# Nanobody design against the KEOPS complex Pcc1-like subunit

The target is the KEOPS complex Pcc1-like subunit from a Euryarchaeota archaeon.

Target sequence: MQKAFLEFHHPRADVIERALKPESAEPMPKTSVRISKDGDRITLDIESQDMNGLRAAINSYLRWIDMTVRITDRIGE

Starting nanobody, numbered sequentially along the chain: QVQLQESGGGLVQAGGSLRLSCAASGSIYSIFLMGWYRQAPGKQRELLASISLYGVKVYADSVKDRFTISRDNAKNTVYLQINSLKPEDTAVYYCNSIIEGDSGEENEYWGQGTQVTVSS

The predicted pose of the binder on its target:
Amino acid sequence: MQKAFLEFHHPRADVIERALKPESAEPMPKTSVRISKDGDRITLDIESQDMNGLRAAINSYLRWIDMTVRITDRIGE
Amino acid sequence: QVQLQESGGGLVQAGGSLRLSCAASGSIYSIFLMGWYRQAPGKQRELLASISLYGVKVYADSVKDRFTISRDNAKNTVYLQINSLKPEDTAVYYCNSIIEGDSGEENEYWGQGTQVTVSS
């Protein structure tokens, strides 16, 4: 079991968490992702039974977070 | 052509520190993420840390208190500061990245690795 931790802050964390939450609720074999929000802080706890699953999940979520943050920032302009 | 080159490995006493560097070069349009992995003999390669284009960081729980990832986008370089080193940190450390080249193709790249050896 490998575990990874990701934390970031955003003024629109409510929007970001809502965008990410449907993906984290999908059952994935060997891999789980828990998303939490506390104020402006978003935390992801990622667990996987193997390295390939962990890497795939991390790569996917980092890409989705970057895309979601960029879109949210442009809308707030 | 895109290449990743690690540096900064070596032999260090337990309790010591090293700073690893990985520079990406070649026909690069965008680097979506850069990360560090390691593999000890007889073990599977394991994640240490990753950092996105926007600076969002991920750490393996086992190292999050001792390792720090950072990125210099102007130099296409990622760094890993590895502190409080233990003999069990002995491994080959690999740079990994997802890079879009000038032709629009996105690929995953691995460096050749740099050896870190921690003596007790």

All structures and effects on binding described here come from computational prediction, not from experiments.

## The CDR1 and CDR2 surface

What happens when the nanobody takes Phe32 to Gln, Ser52 to His and Val56 to Phe?

It is predicted to bind far more weakly than the starting design, which serves as the baseline. Originally, Phe32 in CDR1 rests against target Arg63. In CDR2, Ser52 touches target Leu62 and hydrogen-bonds to target Asp66, while Val56 meets target Leu6 and Leu62. The candidate cannot be placed reliably, so its own contacts are unknown.

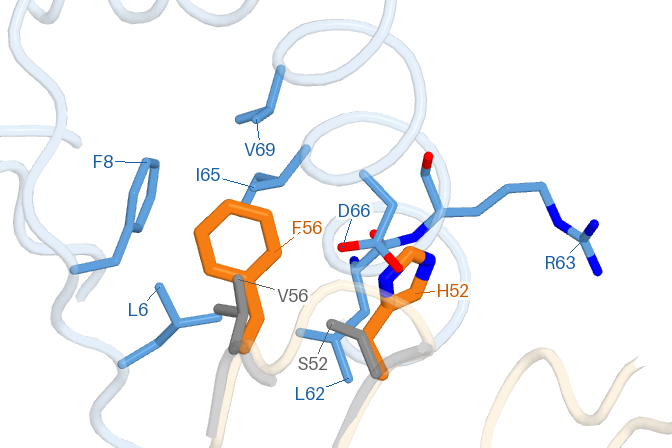
Val56 to Phe and Ser52 to His, overlaid on the baseline pose near target Leu6, Leu62 and Asp66, with old side chains gray, new ones orange and target residues blue. Only one of the repeated predictions is pictured each time, with dashes for its possible hydrogen bonds; the text goes by what most predictions agree on, which may be fewer bonds.

How do Leu53 to Ala, Val58 to Asn and Glu106 to Leu fare?

The modelled interface deteriorates sharply, leaving no dependable structure. Asn puts a polar amide where binder Val58 meets the target's hydrophobic Leu6, Ile58 and Leu62. Leu cannot replace the salt bridge from CDR3's Glu106 to target Arg63. Either could matter more than shortening Leu53, which bonds to target Asp66 through its backbone.

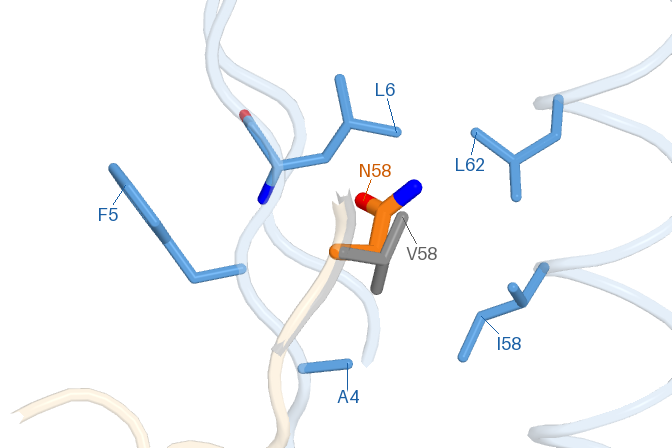
Val58 to Asn, overlaid on the baseline pose near target Leu6, Ile58 and Leu62.

What about Leu33 to Thr, Ser52 to Arg and Tyr54 to Phe?

This candidate is expected to be a much weaker binder, and its placement is uncertain. Baseline Leu33 lies against target Asn59 and Leu62, and Tyr54 against target Asp66 and Arg70. Thr offers less hydrophobic surface, and Arg may overfill the space of Ser52.

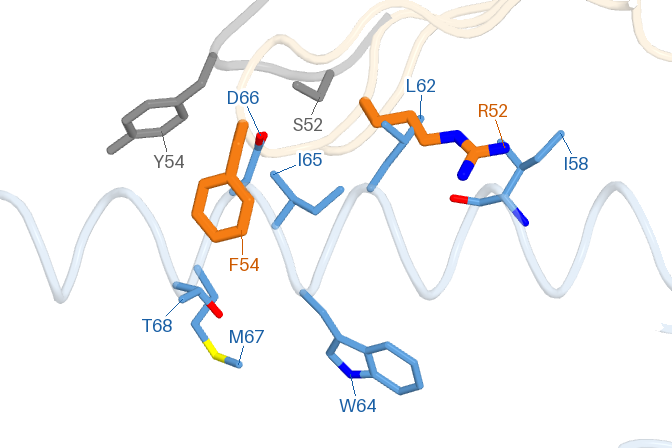
Tyr54 to Phe and Ser52 to Arg, overlaid on the baseline pose near target Leu62 and Asp66.

What do Ser50 to Arg, Ser52 to Glu and Leu53 to Val do?

They are predicted to destabilize the complex severely, and no trustworthy arrangement emerges. Binder Ser50 only grazes target Ile58 and Leu62, but that need not mean Arg has room. Glu52 would also bring negative charge toward target Asp66.

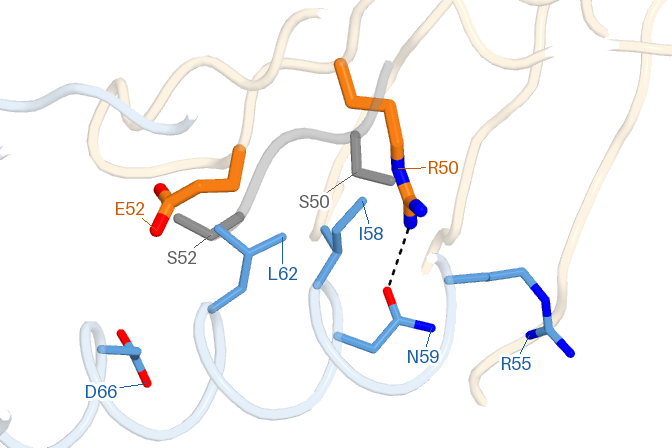
Ser52 to Glu and Ser50 to Arg, with target Ile58, Leu62 and Asp66.

How does the nanobody respond to Phe32 to Met, Leu33 to Phe and Tyr54 to Arg?

It is predicted to bind much more weakly. All three positions face the target helix running through Asn59, Arg63 and Arg70. A ring at binder position 33 might crowd target Leu62, but without a credible pose the cause stays open.

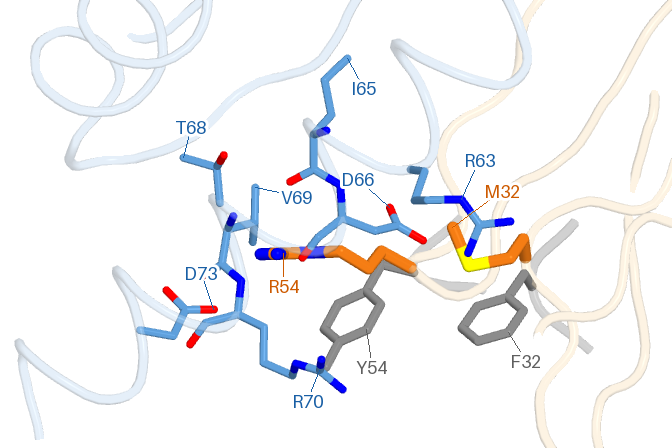
Tyr54 to Arg and Phe32 to Met, overlaid on the baseline pose near target Arg63, Asp66 and Arg70.

What follows from Leu33 to Ser, Tyr54 to Trp and Tyr59 to Gln?

The modelled interface deteriorates greatly. Ser33 hydrogen-bonds to target Asn59 but gives up the contact with target Leu62. Trp54 touches target Asp66, yet loses the backbone hydrogen bond to it and the contact with target Arg70. Gln59 keeps the backbone pairing with target Phe5, so the other two substitutions look likelier causes.

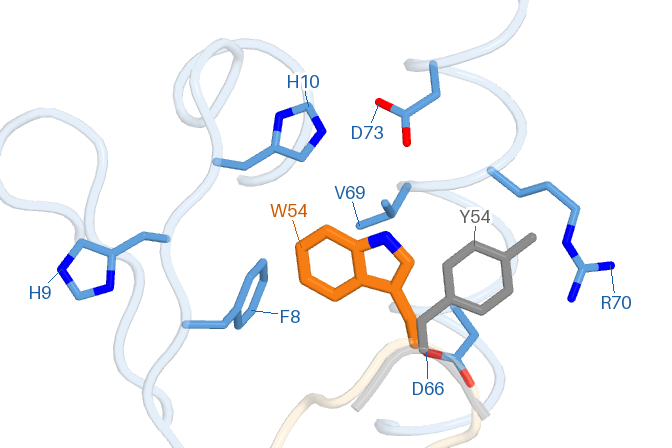
Tyr54 to Trp, with target Asp66, Val69 and Arg70.

And Ser52 to Asn, Val58 to Ile and Tyr59 to Glu?

A far weaker binder is expected, with no clear way of docking. Asn and Ile each add bulk beside target Leu62, where space may be tight, while Glu adds charge near target Phe5. Their effects cannot be separated.

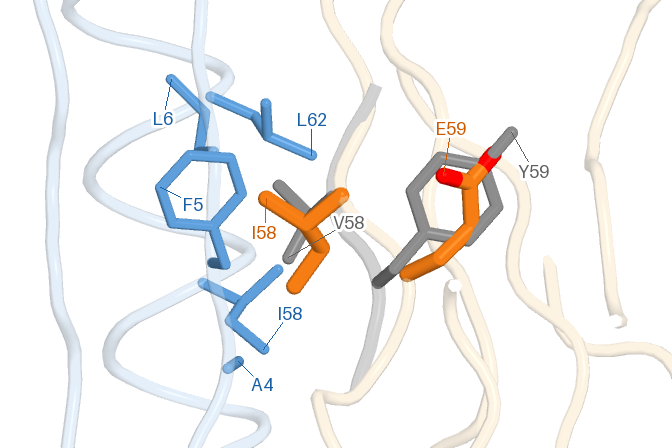
Val58 to Ile and Tyr59 to Glu, overlaid on the baseline pose near target Phe5, Leu6 and Leu62.

## Between the target's helix and strand

What does Val56 to Leu do alone?

Predicted binding is essentially unchanged, and the baseline keeps Val. The longer side chain trades target Leu6 and Leu62 for target Phe8, Ile65 and Asp66. One largely hydrophobic set of contacts apparently compensates for the other.

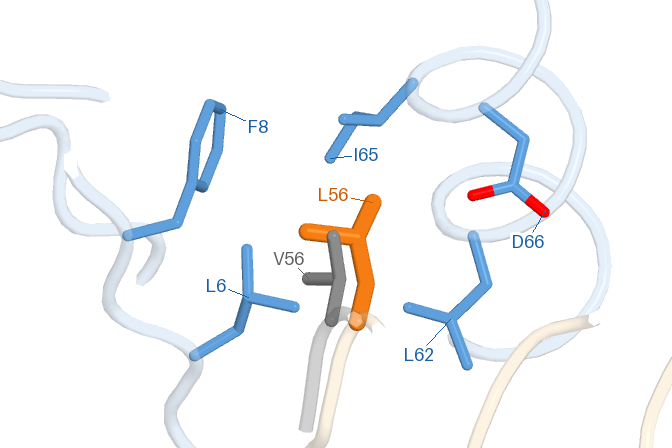
Val56 to Leu, with target Leu6, Phe8, Leu62 and Ile65.

What does Tyr54 to Trp do alone?

It is predicted to destabilize the complex. Trp still lies against target Asp66 and Arg70, but the backbone hydrogen bond to Asp66 disappears. The larger ring may nudge the loop out of bonding position.

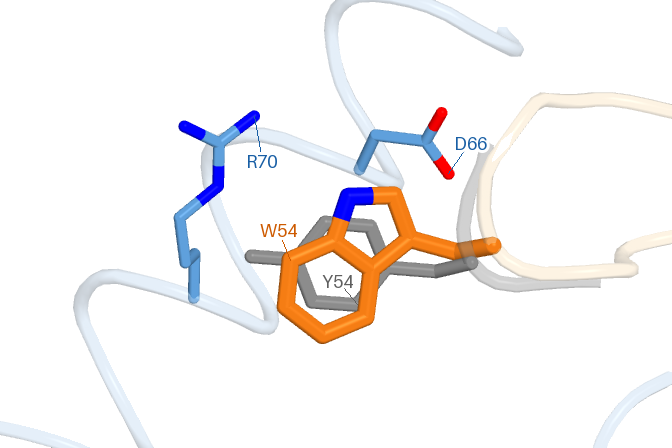
Tyr54 to Trp, with target Asp66 and Arg70.

How does Val58 to Tyr fare?

This candidate is predicted to bind far more weakly and has no reliable pose. Val fits among target Leu6, Ile58 and Leu62, where strand meets helix. Tyr could be too large for that space, or its hydroxyl too polar.

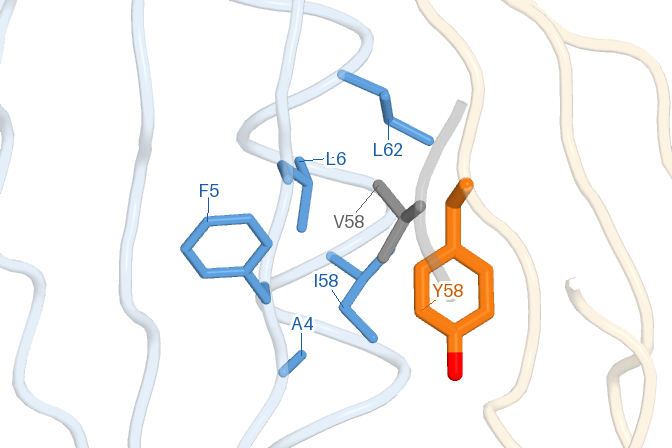
Val58 to Tyr, with target Leu6, Ile58 and Leu62.

What comes of Phe32 to Trp, Tyr54 to Trp and Tyr59 to Asp?

The modelled interface deteriorates drastically, and its contacts cannot be read. Trp54 is already unfavorable alone. A bigger ring against target Arg63 may add to the cost, as may Asp, a poor strand former, opposite target Phe5.

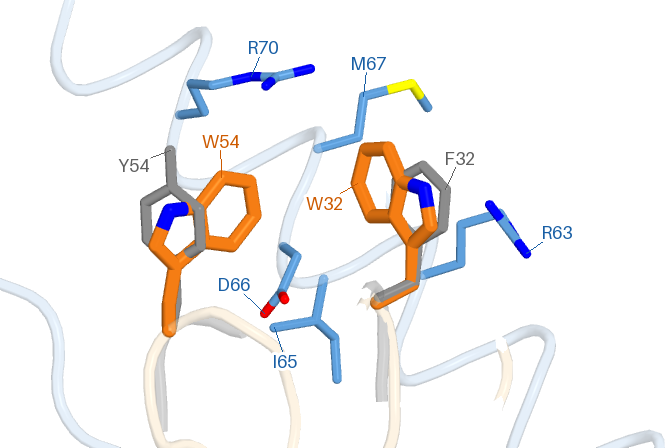
Tyr54 to Trp and Phe32 to Trp, overlaid on the baseline pose near target Arg63, Asp66 and Arg70.

What about Ser52 to Tyr, Leu53 to Asn and Val58 to Ile?

The result is expected to be a much weaker binder, with an unresolved position on the target. Every candidate that enlarges Ser52 behaves this way, suggesting little room beside target Leu62 and Asp66, although each also carries other substitutions.

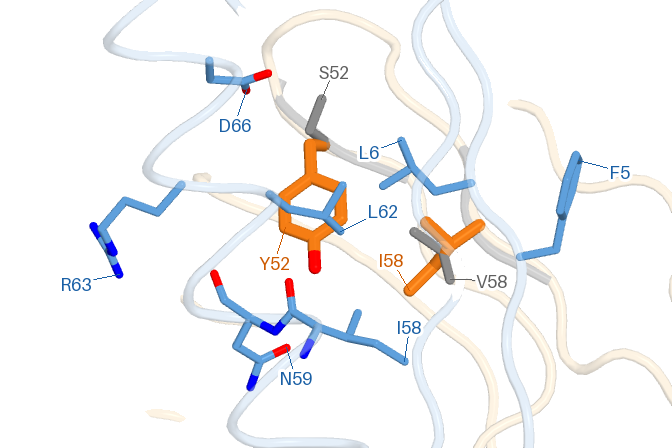
Val58 to Ile and Ser52 to Tyr, overlaid on the baseline pose near target Leu6, Leu62 and Asp66.

How does Val58 to Phe fare?

It is predicted to destabilize the complex greatly, with no convincing pose. Since Phe lacks the hydroxyl of Tyr, ring size is the likelier shared problem among target Leu6, Ile58 and Leu62. Being hydrophobic is apparently not enough here.

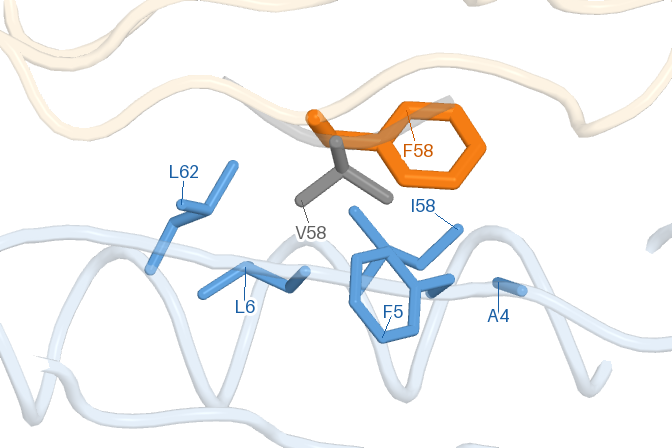
Val58 to Phe, with target Leu6, Ile58 and Leu62.

## The charged helix face and the strand edge

What happens with Ser50 to Arg, Tyr54 to Met and Tyr59 to Asp?

The nanobody is predicted to bind much more weakly. Arg50 may crowd target Ile58 and Leu62, and Met54 removes the ring resting on target Asp66 and Arg70. The structure is too uncertain to confirm either idea.

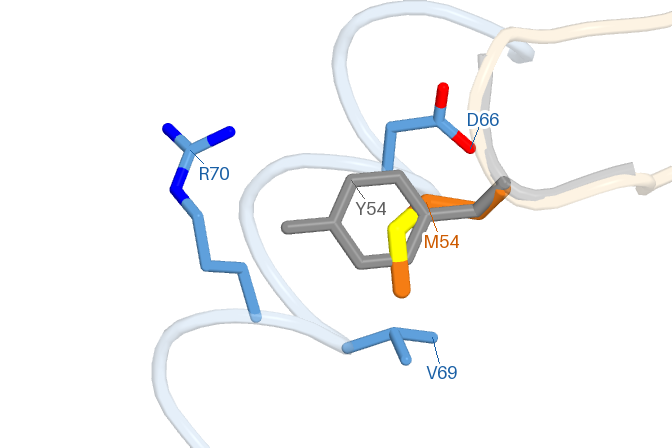
Tyr54 to Met, with target Asp66, Val69 and Arg70.

What happens with Tyr54 to Arg, Lys57 to Leu and Ile98 to Gln?

The nanobody is predicted to bind more tightly, and this candidate becomes the baseline. Arg54 forms a salt bridge with target Asp66 and touches target Val69, though it sits near the like charge of target Arg70. Whereas Lys57 hardly reaches the target strand, Leu57 pairs backbone to backbone with target Glu7. In CDR3, Gln98 replaces simple packing against target Asn59 with hydrogen bonds to that residue and target Arg63, plausibly a better match for a polar surface.

Elsewhere, binder Phe32 gains contact with target Asp66. In the framework, Tyr37 gains a hydrogen bond to target Arg55 but leaves target Met51, and Leu47 leaves target Leu54 and Ile58. No single substitution can be credited.

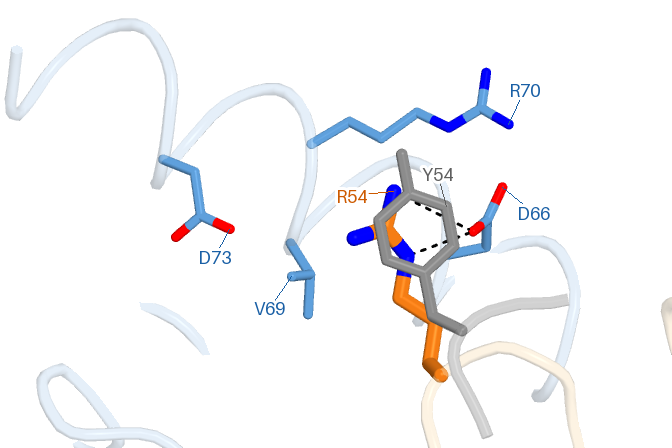
Tyr54 to Arg, with target Asp66, Val69 and Arg70.

From this baseline, what do Arg54 to Tyr, Val56 to Thr and Glu108 to Asp do?

The modelled interface deteriorates sharply. The local contacts explain little: Tyr54 touches target Asp66 and hydrogen-bonds to target Arg70, Thr56 still meets target Leu6, Phe8 and Leu62, and Asp108 keeps the salt bridge to target Arg55. However, binder Gln98 loses its hydrogen bonds and Phe32 leaves target Asp66. A hydroxyl among hydrophobic neighbors may be costly, or the shorter Asp may pull on CDR3.

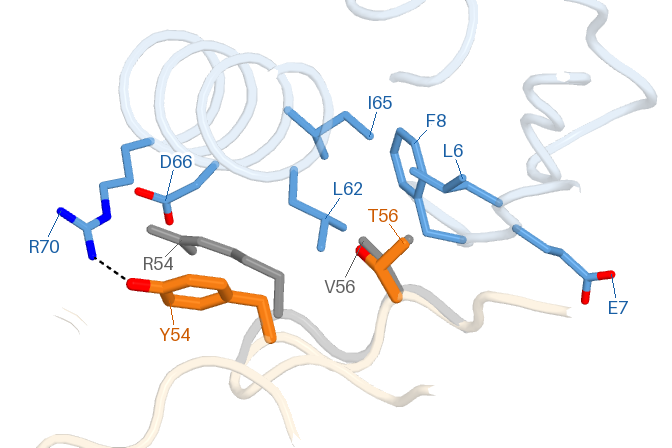
Val56 to Thr and Arg54 to Tyr, with target Leu6, Phe8, Leu62, Asp66 and Arg70.

And Arg54 to Tyr by itself?

Expected binding stays about level, so Arg54 remains. Tyr replaces the salt bridge with hydrogen bonds to target Asp66 and Arg70. Binder Ser52 gains contact with target Leu62, while Phe32 leaves target Asp66 and Gln98 loses its bond to target Arg63.

This suggests that the earlier gain owes more to Leu57, Gln98 or both, and that the previous candidate's loss involves Thr56, Asp108 or both.

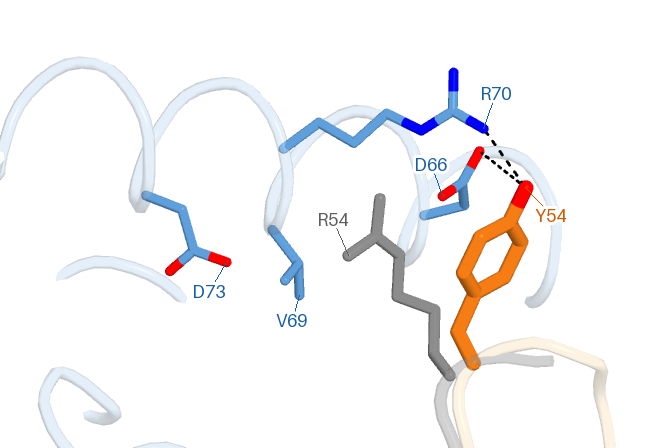
Arg54 to Tyr, with target Asp66, Val69 and Arg70.

What follows from Phe32 to Pro, Leu33 to Ala and Asn96 to Gly?

A far weaker binder is expected, and the nanobody shifts on the target. Phe32 spans target Leu62, Arg63 and Asp66, whereas Pro reaches only Arg63. Ala33 still touches target Leu62, but Gly96 in CDR3 loses a faint contact with target Arg55. Binder Tyr37 also loses its hydrogen bond, and Arg54 loses its salt bridge and its contact with target Val69. Smaller side chains and altered backbone flexibility may leave the loops poorly supported.

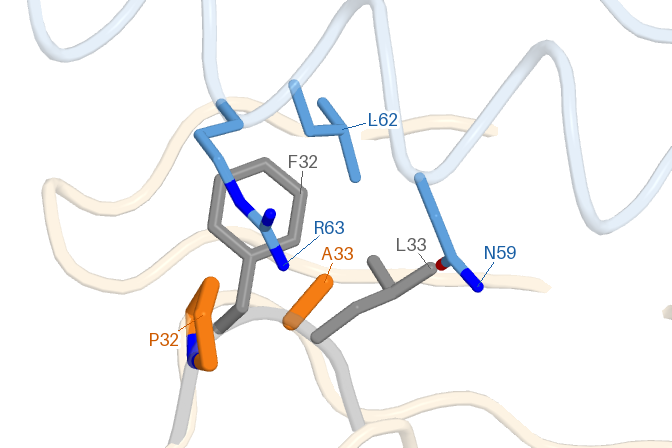
Phe32 to Pro and Leu33 to Ala near target Asn59, Leu62 and Arg63, with the baseline overlaid on the new pose.

What does Tyr59 to Arg do?

It is predicted to stabilize the complex and joins the baseline. Arg59 keeps the backbone pairing with target Phe5, and exchanges packing against that residue for a salt bridge with target Glu7. Framework Asp61 now rests on target Phe5, while binder Phe32 leaves target Asp66. The new charge pair along the strand probably explains the gain.

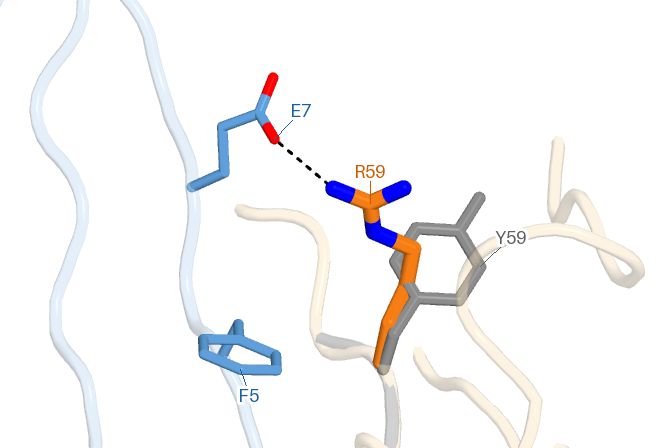
Tyr59 to Arg, with target Phe5 and Glu7.

## The whole interface

The best design carries Tyr54 to Arg, Lys57 to Leu, Tyr59 to Arg and Ile98 to Gln. It is predicted to bind far more tightly than the starting nanobody, and its interface is modelled with confidence.

Its sequence: QVQLQESGGGLVQAGGSLRLSCAASGSIYSIFLMGWYRQAPGKQRELLASISLRGVLVRADSVKDRFTISRDNAKNTVYLQINSLKPEDTAVYYCNSQIEGDSGEENEYWGQGTQVTVSS

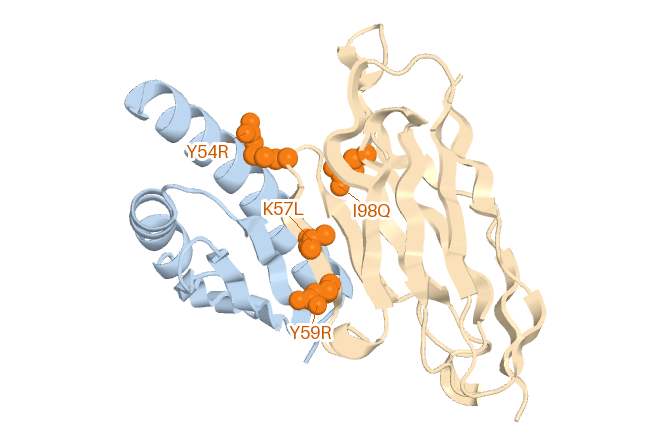
The whole final complex, with the target pale blue, the binder pale orange and side chains that differ from the start as orange spheres.

What does this target want from a binder?

The predictions favor a closely fitted hydrophobic center, with binder Leu33, Val56 and Val58 together covering target Leu6, Phe8, Ile58 and Leu62, and Phe32 lying over target Leu62 and Arg63. Position 56 also accepts Leu. Along the strand, the backbones of binder residues 57, 59 and 61 pair with target Glu7, Phe5 and Lys3, and a positive side chain at 59, Arg, complements Glu7.

On the helix, the favored design offers polar partners: Gln98 for target Asn59, Glu106 for target Arg63, Glu108 and Tyr37 for target Arg55, and Arg54 for target Asp66, where Tyr serves about equally well.

The predictions most clearly disfavor aromatic rings at binder position 58 and, less strongly, Trp at 54. With less certainty, because the substitutions come in groups, they also argue against enlarging Ser50 or Ser52, replacing Phe32 or Leu33, and putting polar side chains at 56 or 58.